Nanobody mutations against ribosomal protein bS16

A glycine is the most distinctive residue of this site: it sits in a loop between helical stretches and, having no side chain, leaves its backbone open to approach. It belongs to the target, small ribosomal subunit protein bS16 from Actinomycetota. The binder is a 115-residue nanobody, numbered sequentially along its chain rather than by an antibody convention. Every structure and every binding verdict here comes from computation, not experiment.

Target sequence: MSVKLRLTRVGKTKQPHYRIVAADTRSARDGRFLEIVGNYHPQSEPSALTVDNEKAMKWLKQGALPSDRVKKLLEISGVWAEFTASKKSK

Starting nanobody: QVQLVESGGGLVQAGGSLRLSCAASGFTDIIYYLAWYRQAPGKEREWVAAIYSGNGSTKYADSVKGRFTISRDNAKNTVYLQMNSLKPEDTAVYYCYVGTMRPYWGQGTQVTVSA

Predicted starting complex, target first:
Amino acid sequence: MSVKLRLTRVGKTKQPHYRIVAADTRSARDGRFLEIVGNYHPQSEPSALTVDNEKAMKWLKQGALPSDRVKKLLEISGVWAEFTASKKSK
Amino acid sequence: QVQLVESGGGLVQAGGSLRLSCAASGFTDIIYYLAWYRQAPGKEREWVAAIYSGNGSTKYADSVKGRFTISRDNAKNTVYLQMNSLKPEDTAVYYCYVGTMRPYWGQGTQVTVSA
């Protein structure tokens, strides 16, 4: 099973909100996901991001591939740096 | 203007302790992540320890677990790295890193551990 980390839109058109989700690569984008690992509100002031670090790390260590947008959010949150360091030592 | 000022580095004998400080000022964005990195001569910069701002959890590289403690004083907007049981291989320039939507690096403080 191949898993990706992607954004799923859940908010109103003028106030878009996203979930960061782990989803099977074979699943359609539109609804099915395995787990929510965070939230992202780009239009709030300031922009707001929440990442469940333990869930994100779990999926990354299992080989989940983040989309380009999710990777940038994980870099901001620090999870990507922790993951990269764990690969070198583990 | 955003500024990061590291202090507390110096020369210490193996087995000794140092406490690094990183004073942050001028930040207006949400801070998600505070970390220390280090770079030894001829090596790539390596991640050492971090605090996640959301839940306050701390994480450490395997090479420093049990010896180093990262902490934060929110009132002073300062992050610390308590380094105990220092070894010669801990010799490096230590950098403070603040993760916002735009990341910031400090200028570094030298730590030298003599055998």
């Amino acid at each position: 099973m191949s898993v990706k980390l992607r954004l799923t839109r859940v908010g109103k058109t003028k106030q878009p909100h996203y979930r960061i989700v782990a989803a099977d690569t074979r699943s359609a984008r539109d609804g099915r996901f395995l787990e929510i690992v965070g939230n992202y509100h780009p239009q709030s002031e300031p922009s707001a991001l929440t990442v469940d670090n333990e869930k994100a790390m779990k999926w990354l260590k299992q080989g989940a591939l983040p989309s380009d947008r999710v990777k940038k959010l994980l870099e901001i949150s620090g999870v990507w740096a922790e993951f990269t360091a764990s690969k070198k030592s583990k | 203007q955003v500024q990061l000022v590291e202090s507390g580095g110096g020369l210490v004998q193996a087995g000794g302790s140092l406490r690094l400080s990183c004073a942050a000022s001028g930040f207006t964005d949400i801070i998600y992540y505070l970390a220390w990195y280090r770079q030894a001569p001829g090596k790539e910069r390596e991640w050492v320890a971090a605090i996640y701002s959301g839940n306050g959890s701390t994480k450490y590289a395997d090479s420093v677990k049990g010896r180093f403690t990262i902490s934060r004083d929110n009132a002073k907007n300062t992050v610390y790295l308590q380094m105990n049981s220092l070894k010669p291989e801990d010799t490096a320039v230590y950098y403070c890193y603040v993760g916002t939507m735009r990341p910031y690096w400090g200028q570094g403080t030298q730590v030298t551990v003599s055998a």

In the starting model, the binder's CDR1 lays I30 against target P46, Y32 against target S47, L49 and I76, and Y33 against target S77 and the glycine, G78. From CDR2, Y52 covers target N53, S77, G78, V79 and E82, while K59 forms a salt bridge with target E54. M101 in CDR3 touches target Y40, S47 and L49. The framework adds W47 against target E82 and A85, E44 paired with target K88, and D62 hydrogen-bonded to target S89. All mutations are in the binder, and each trial is made from and compared with the parent sequence, the best design up to that point.

Trial 1. Following Y33F+Y52F+G99R, the binder is predicted to bind the target more strongly. F33 keeps target S77 and G78 and adds I76. R99 in CDR3 also rests against target I76, which the glycine only grazed. F52, lacking a hydroxyl, loses the hydrogen bonds to target E82 and the G78 backbone and retains only its packing on G78. The salt bridge from binder E44 to target K88 goes too. Better coverage of the hydrophobic I76 may outweigh these losses, but no single mutation can be credited. This variant becomes the parent sequence.

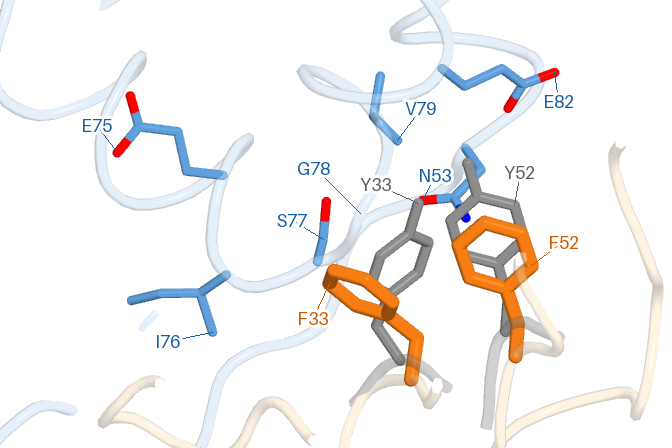
Y52F and Y33F near target N53, I76, S77, G78 and E82, with old side chains in gray, new ones in orange and target residues in blue. Each close-up shows one of several predicted models, with close polar atoms joined by dashes; some don't hold up in repeat predictions, and the text doesn't count them.

Trial 2. The F52Y variant versus the parent sequence: the variant is predicted to bind tighter. The ring still lies on target G78, and the hydrogen bonds to the G78 backbone and to target E82 return. Only a hydroxyl has changed, so this polar patch appears to reward a ring that can also hydrogen-bond. The gain in trial 1 therefore probably came in spite of Y52F. F52Y is carried forward.

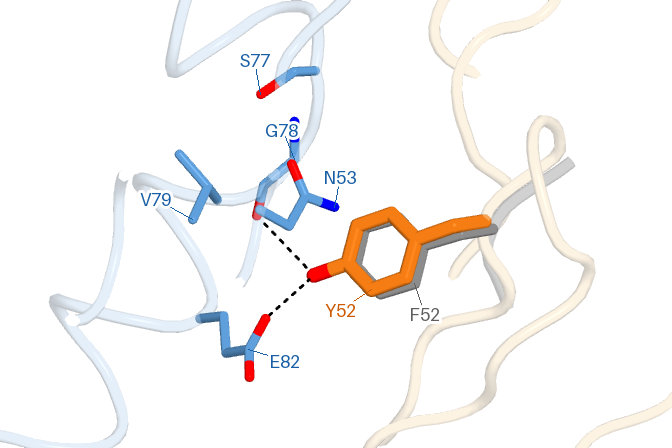
F52Y near target N53, S77, G78, V79 and E82.

Trial 3. The Y32S+Y52R variant is, by prediction, a far weaker binder than the parent sequence. No reliable complex emerges, so the new contacts are unknown. Binder Y32 had hydrogen-bonded to the backbone of target S47 and L49 while packing against L49 and I76, and serine is probably too short to do the same. Arginine at 52 could in principle pair with target E82, but it gives up the ring over G78. Either mutation could be responsible, and neither is kept.

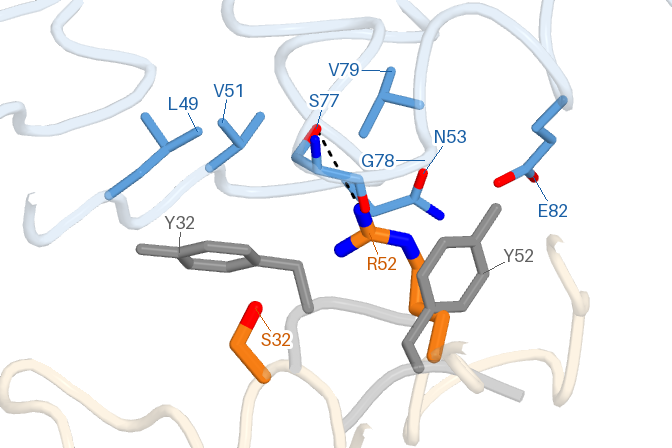
Y52R and Y32S near target L49, N53, S77, G78 and E82.

Trial 4. Binder with G54S: a predicted hit comparable to the parent sequence. This CDR2 position makes no lasting contact with the target as glycine or as serine, so the added hydroxyl seems to have nothing to engage. The parent sequence stands.

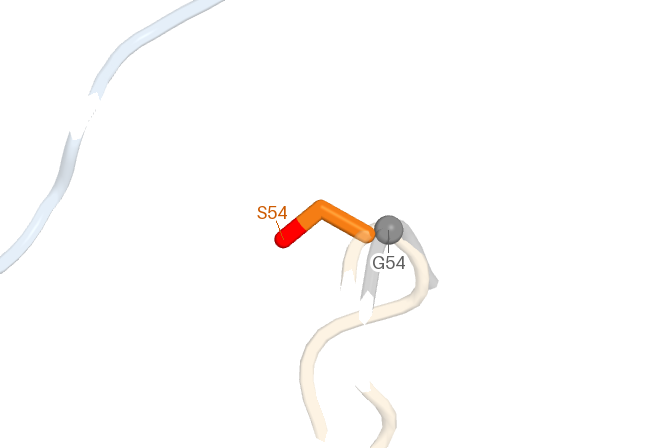
G54S, with no target residue close enough to be drawn.

Trial 5. Judged against the parent sequence, I30V+Y32L confers greatly diminished predicted binding. The shorter V30 no longer holds onto target P46. L32 only brushes target L49 and I76 and makes none of the tyrosine's backbone hydrogen bonds, and binder F33 slips off target I76. Both replacements are hydrophobic, which suggests that greasiness without the right reach is not enough for CDR1. The pair is dropped.

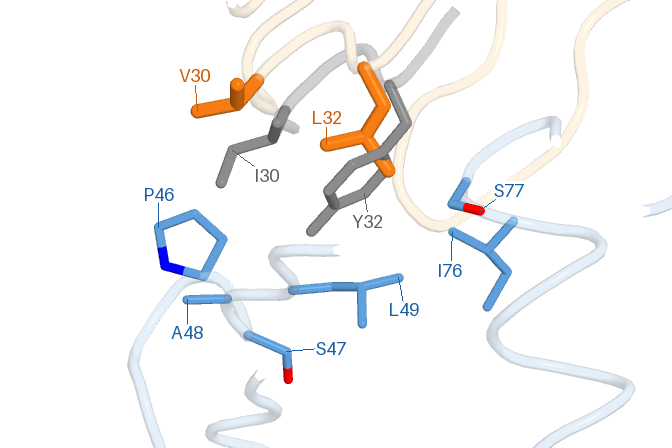
Y32L and I30V near target P46, S47, L49 and I76.

Trial 6. Following F33I, the binder is expected to bind much more weakly, and the model cannot place it with confidence. F33 had spread across target I76, S77 and G78. A flat ring plausibly suits this stretch of small residues and exposed backbone better than a branched side chain does. F33 stays.

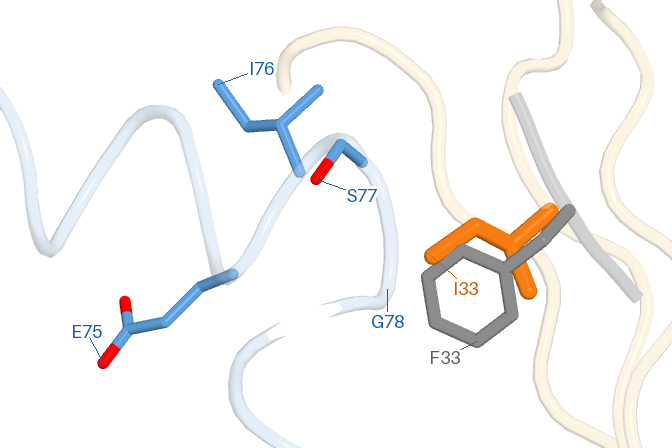
F33I near target E75, I76, S77 and G78.

Trial 7. The Y32R+F33W variant versus the parent sequence: the variant is modelled as binding far more weakly, with no dependable docking position. The mutations put a charge where binder Y32 met hydrophobic target L49 and I76, and a larger ring where binder F33 met target I76, S77 and G78. Since they come together, tryptophan cannot be judged separately. Both are discarded.

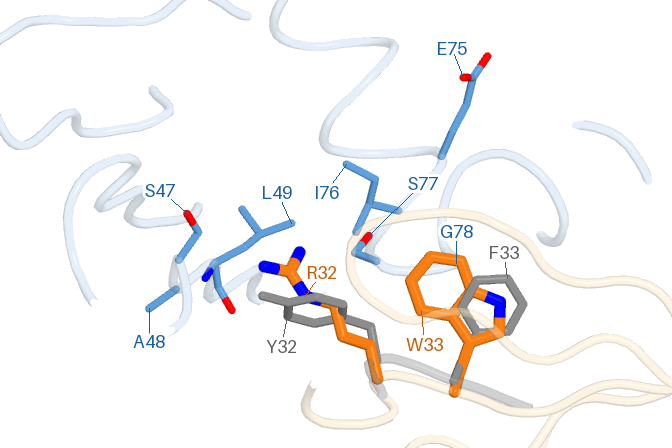
Y32R and F33W, laid onto the parent's pose, near target S47, L49, I76, S77 and G78.

Trial 8. The Y32T variant, built from the parent sequence, is predicted to be much the weaker binder. T32 packs against target I76 and finds a hydrogen bond to its backbone, but all contact with target S47 and L49 at this position is gone. Binder M101 also loses target S47. A hydroxyl on a short side chain apparently cannot replace one at the end of a ring that spans from I76 to S47. Y32 is retained.

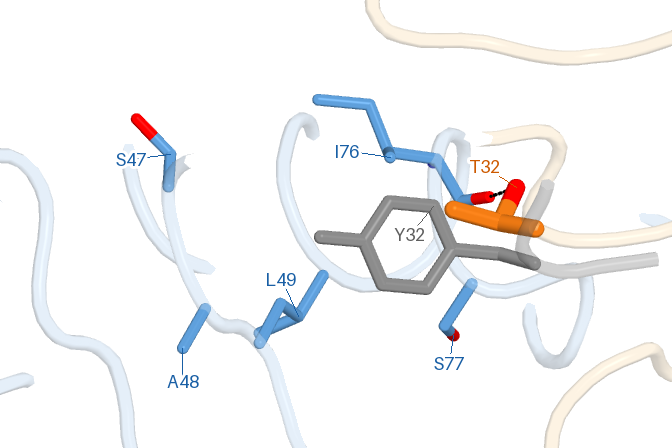
Y32T near target S47, A48, L49, I76 and S77.

Trial 9. Binder with Y32V: a far weaker predicted hit than the parent sequence. This time the binding geometry is left unresolved. Valine has threonine's shape without its hydroxyl, so it likely neither fills the space between target L49 and I76 nor reaches the backbone that the tyrosine engages. The mutation is set aside.

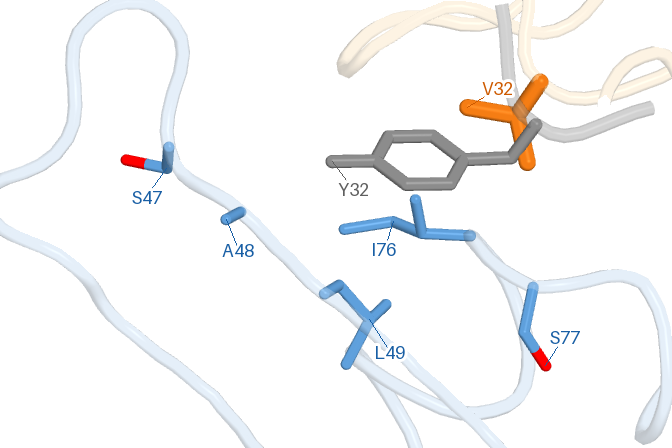
Y32V near target S47, A48, L49, I76 and S77.

Trial 10. Judged against the parent sequence, I30F+F33K+Y52L brings a large drop in computed binding. No trustworthy complex forms. The mutations enlarge the side chain facing target P46, replace the ring on target I76, S77 and G78 with a flexible charge, and remove the tyrosine bonded to target G78 and E82. Losing both rings around G78 is a plausible cause, though the effects cannot be separated. None is kept.

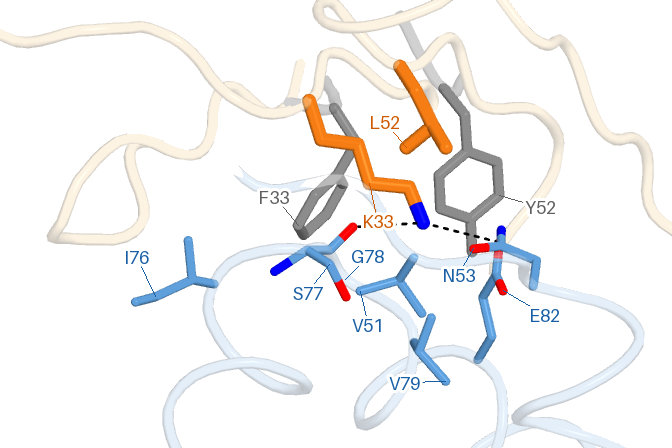
F33K and Y52L near target N53, I76, S77, G78 and E82.

Trial 11. Following F33R+R99Y, the binder is predicted to bind far more weakly, and its placement is uncertain. The parent has both F33 and R99 against target I76, and the variant roughly exchanges ring and charge between them. Trial 6 suggests that losing the ring at 33 could be enough to explain this, leaving the effect of Y99 unknown. The parent sequence is unchanged.

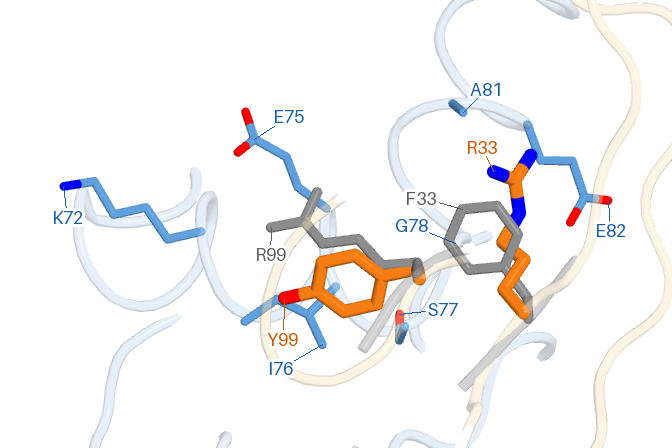
F33R and R99Y, laid onto the parent's pose, near target E75, I76, S77, G78 and E82.

Trial 12. The F33Y+T58L variant versus the parent sequence: the variant is predicted to bind tighter. Y33 keeps target S77 and G78 and trades I76 for A81. Position 58 in CDR2 has no persistent target contact as threonine or leucine. Nearby, binder Y52 gains packing on target V79 and E82 while losing its hydrogen bond to the G78 backbone, and binder N55 gains a hydrogen bond to target N53. CDR2 may be settling more closely on the target, but either mutation could cause that. Both enter the parent sequence.

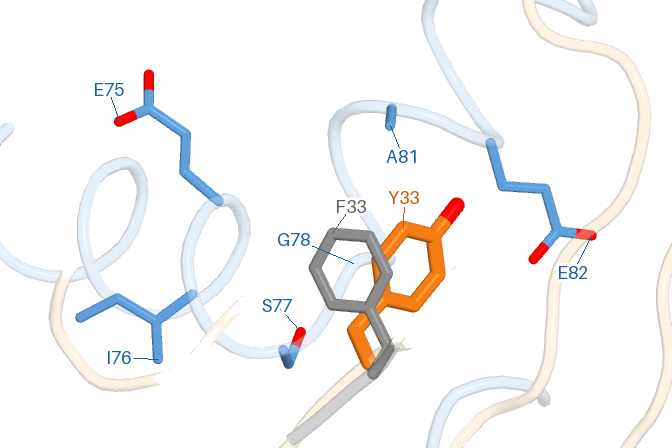
F33Y near target I76, S77, G78, A81 and E82.

Trial 13. The G54S variant, built from this new parent sequence, is neither stronger nor weaker in the prediction. Where the glycine had no steady partner, S54 just grazes target V51, and binder Y52 recovers its hydrogen bond to the target G78 backbone. These additions bring no clear benefit, so that bond does not seem decisive here. G54 stays.

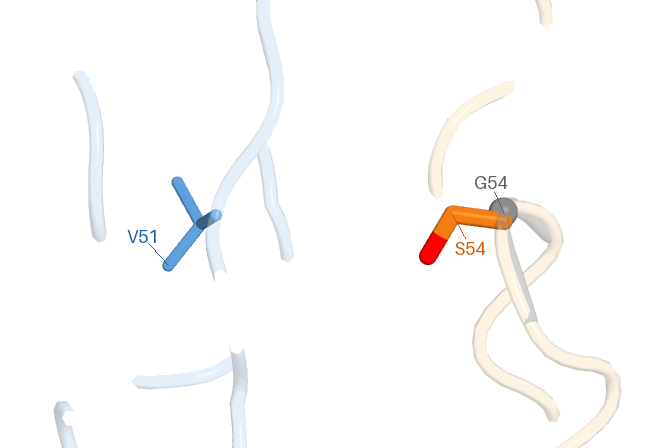
G54S near target V51.

Trial 14. Binder with I30N+Y32F+T100F: a much weaker predicted hit than the parent sequence. The model settles on no credible arrangement. F32 keeps the ring but lacks the hydroxyl available to bond with the target S47 backbone. N30 offers a polar group to target P46, and F100 adds bulk in CDR3 where threonine only skimmed target I76. The missing hydroxyl may matter, but this trial does not isolate it. All are dropped.

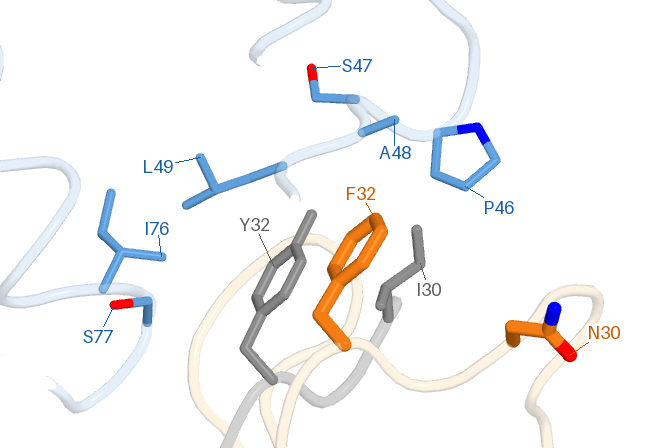
Y32F and I30N near target P46, S47, L49 and I76.

Trial 15. Judged against the parent sequence, Y32L+Y52R+T100V sharply diminishes predicted binding, with no well-defined complex. T100V is a modest change at a position that scarcely meets target I76. The likelier cause is removal of the tyrosines, binder Y32 from target S47, L49 and I76, and binder Y52 from the patch formed by target N53, S77, G78, V79 and E82. Nothing is carried forward.

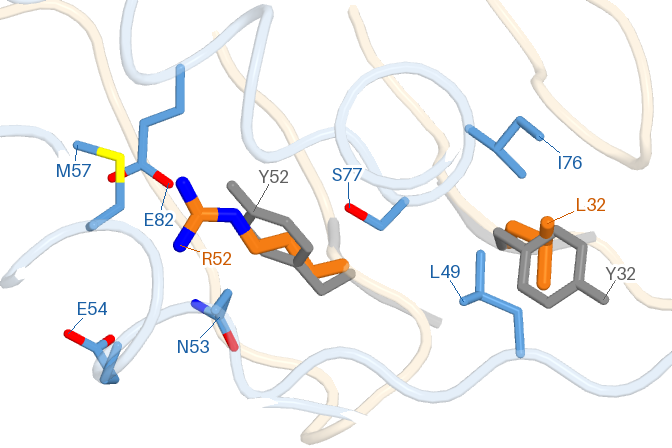
Y52R and Y32L, laid onto the parent's pose, near target L49, N53, I76, S77 and E82.

Trial 16. Following Y32K, the binder is expected to bind much more weakly and cannot be docked reliably. Lysine has length and can donate hydrogen bonds, but it would bring a charge and a narrow, flexible chain to target L49 and I76. Together with Y32T and Y32V, this suggests a need for the tyrosine's broad ring as well as its reach. Y32 remains.

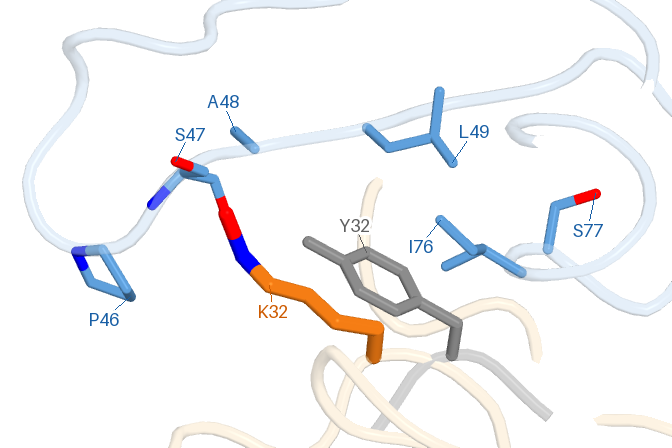
Y32K near target P46, S47, L49 and I76.

Trial 17. The Y32R+T100D variant versus the parent sequence: the variant is computed to bind far more weakly. Its position on the target is undetermined. Both mutations place charges near the hydrophobic target I76, which binder Y32 packed against and binder T100 lightly touched. The loss of Y32 could account for the result, so little is learned about D100. Neither is kept.

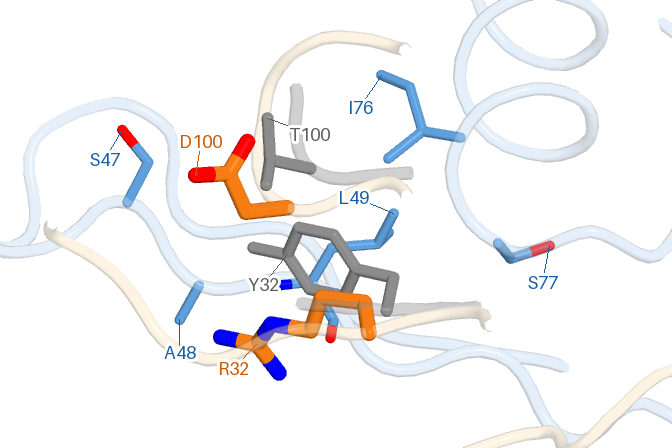
Y32R and T100D, laid onto the parent's pose, near target S47, L49, I76 and S77.

Trial 18. The Y97H variant, built from the parent sequence, is predicted to be the weaker binder. Neither residue at this CDR3 position holds a contact with the target, and binder Y32 even gains a hydrogen bond to the target L49 backbone. The contacts do not explain the decline. Y97 stays.

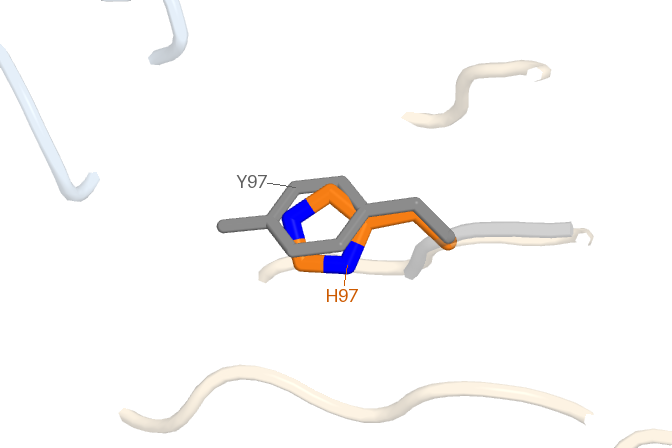
Y97H, with no target residue close enough to be drawn.

The best design overall is the one from trial 12. It is predicted to bind far more strongly than the start, with a confidently modelled interface. Because positions 33 and 52 have returned to tyrosine, it differs from the start only by T58L+G99R. R99 adds direct packing on target I76, while any effect of L58 is presumably indirect, and neither is tested alone.

Final nanobody: QVQLVESGGGLVQAGGSLRLSCAASGFTDIIYYLAWYRQAPGKEREWVAAIYSGNGSLKYADSVKGRFTISRDNAKNTVYLQMNSLKPEDTAVYYCYVRTMRPYWGQGTQVTVSA

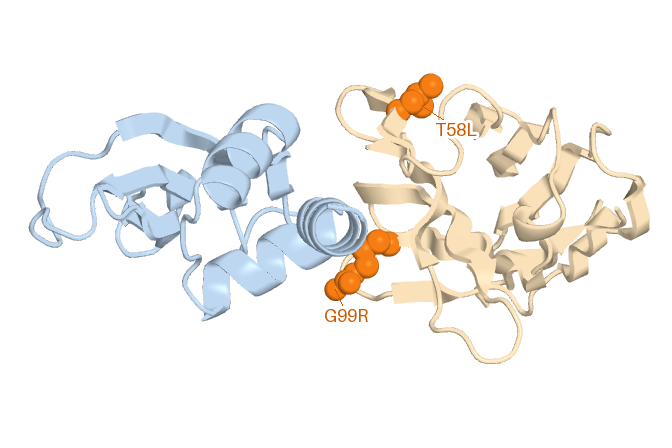
The whole final complex, with the target in pale blue, the binder in pale orange and side chains that differ from the start as orange spheres.

For this target, the predictions favor aromatic side chains at binder positions 32, 33 and 52. Position 32 wants tyrosine, packed against target L49 and I76 and hydrogen-bonded to the S47 backbone; every variant that replaces it fares far worse. Position 33 accepts tyrosine or phenylalanine over target S77 and G78. Position 52 prefers tyrosine to phenylalanine, with its ring on target G78 and a hydrogen bond to target E82.

Around this core, the favored design keeps L58, sets I30 against target P46, and puts R99 and M101 against target I76. Binder N55 hydrogen-bonds to target N53, and binder W47 rests on target E82 and A85. Salt bridges join binder K59 to target E54 and E82, and binder E44 to target K88. These supporting contacts are not tested one at a time. Binder position 54 tolerates glycine or serine. The predictions argue against short, branched or charged replacements for the core rings, and against histidine at binder position 97, even though that position has no steady contact with the target.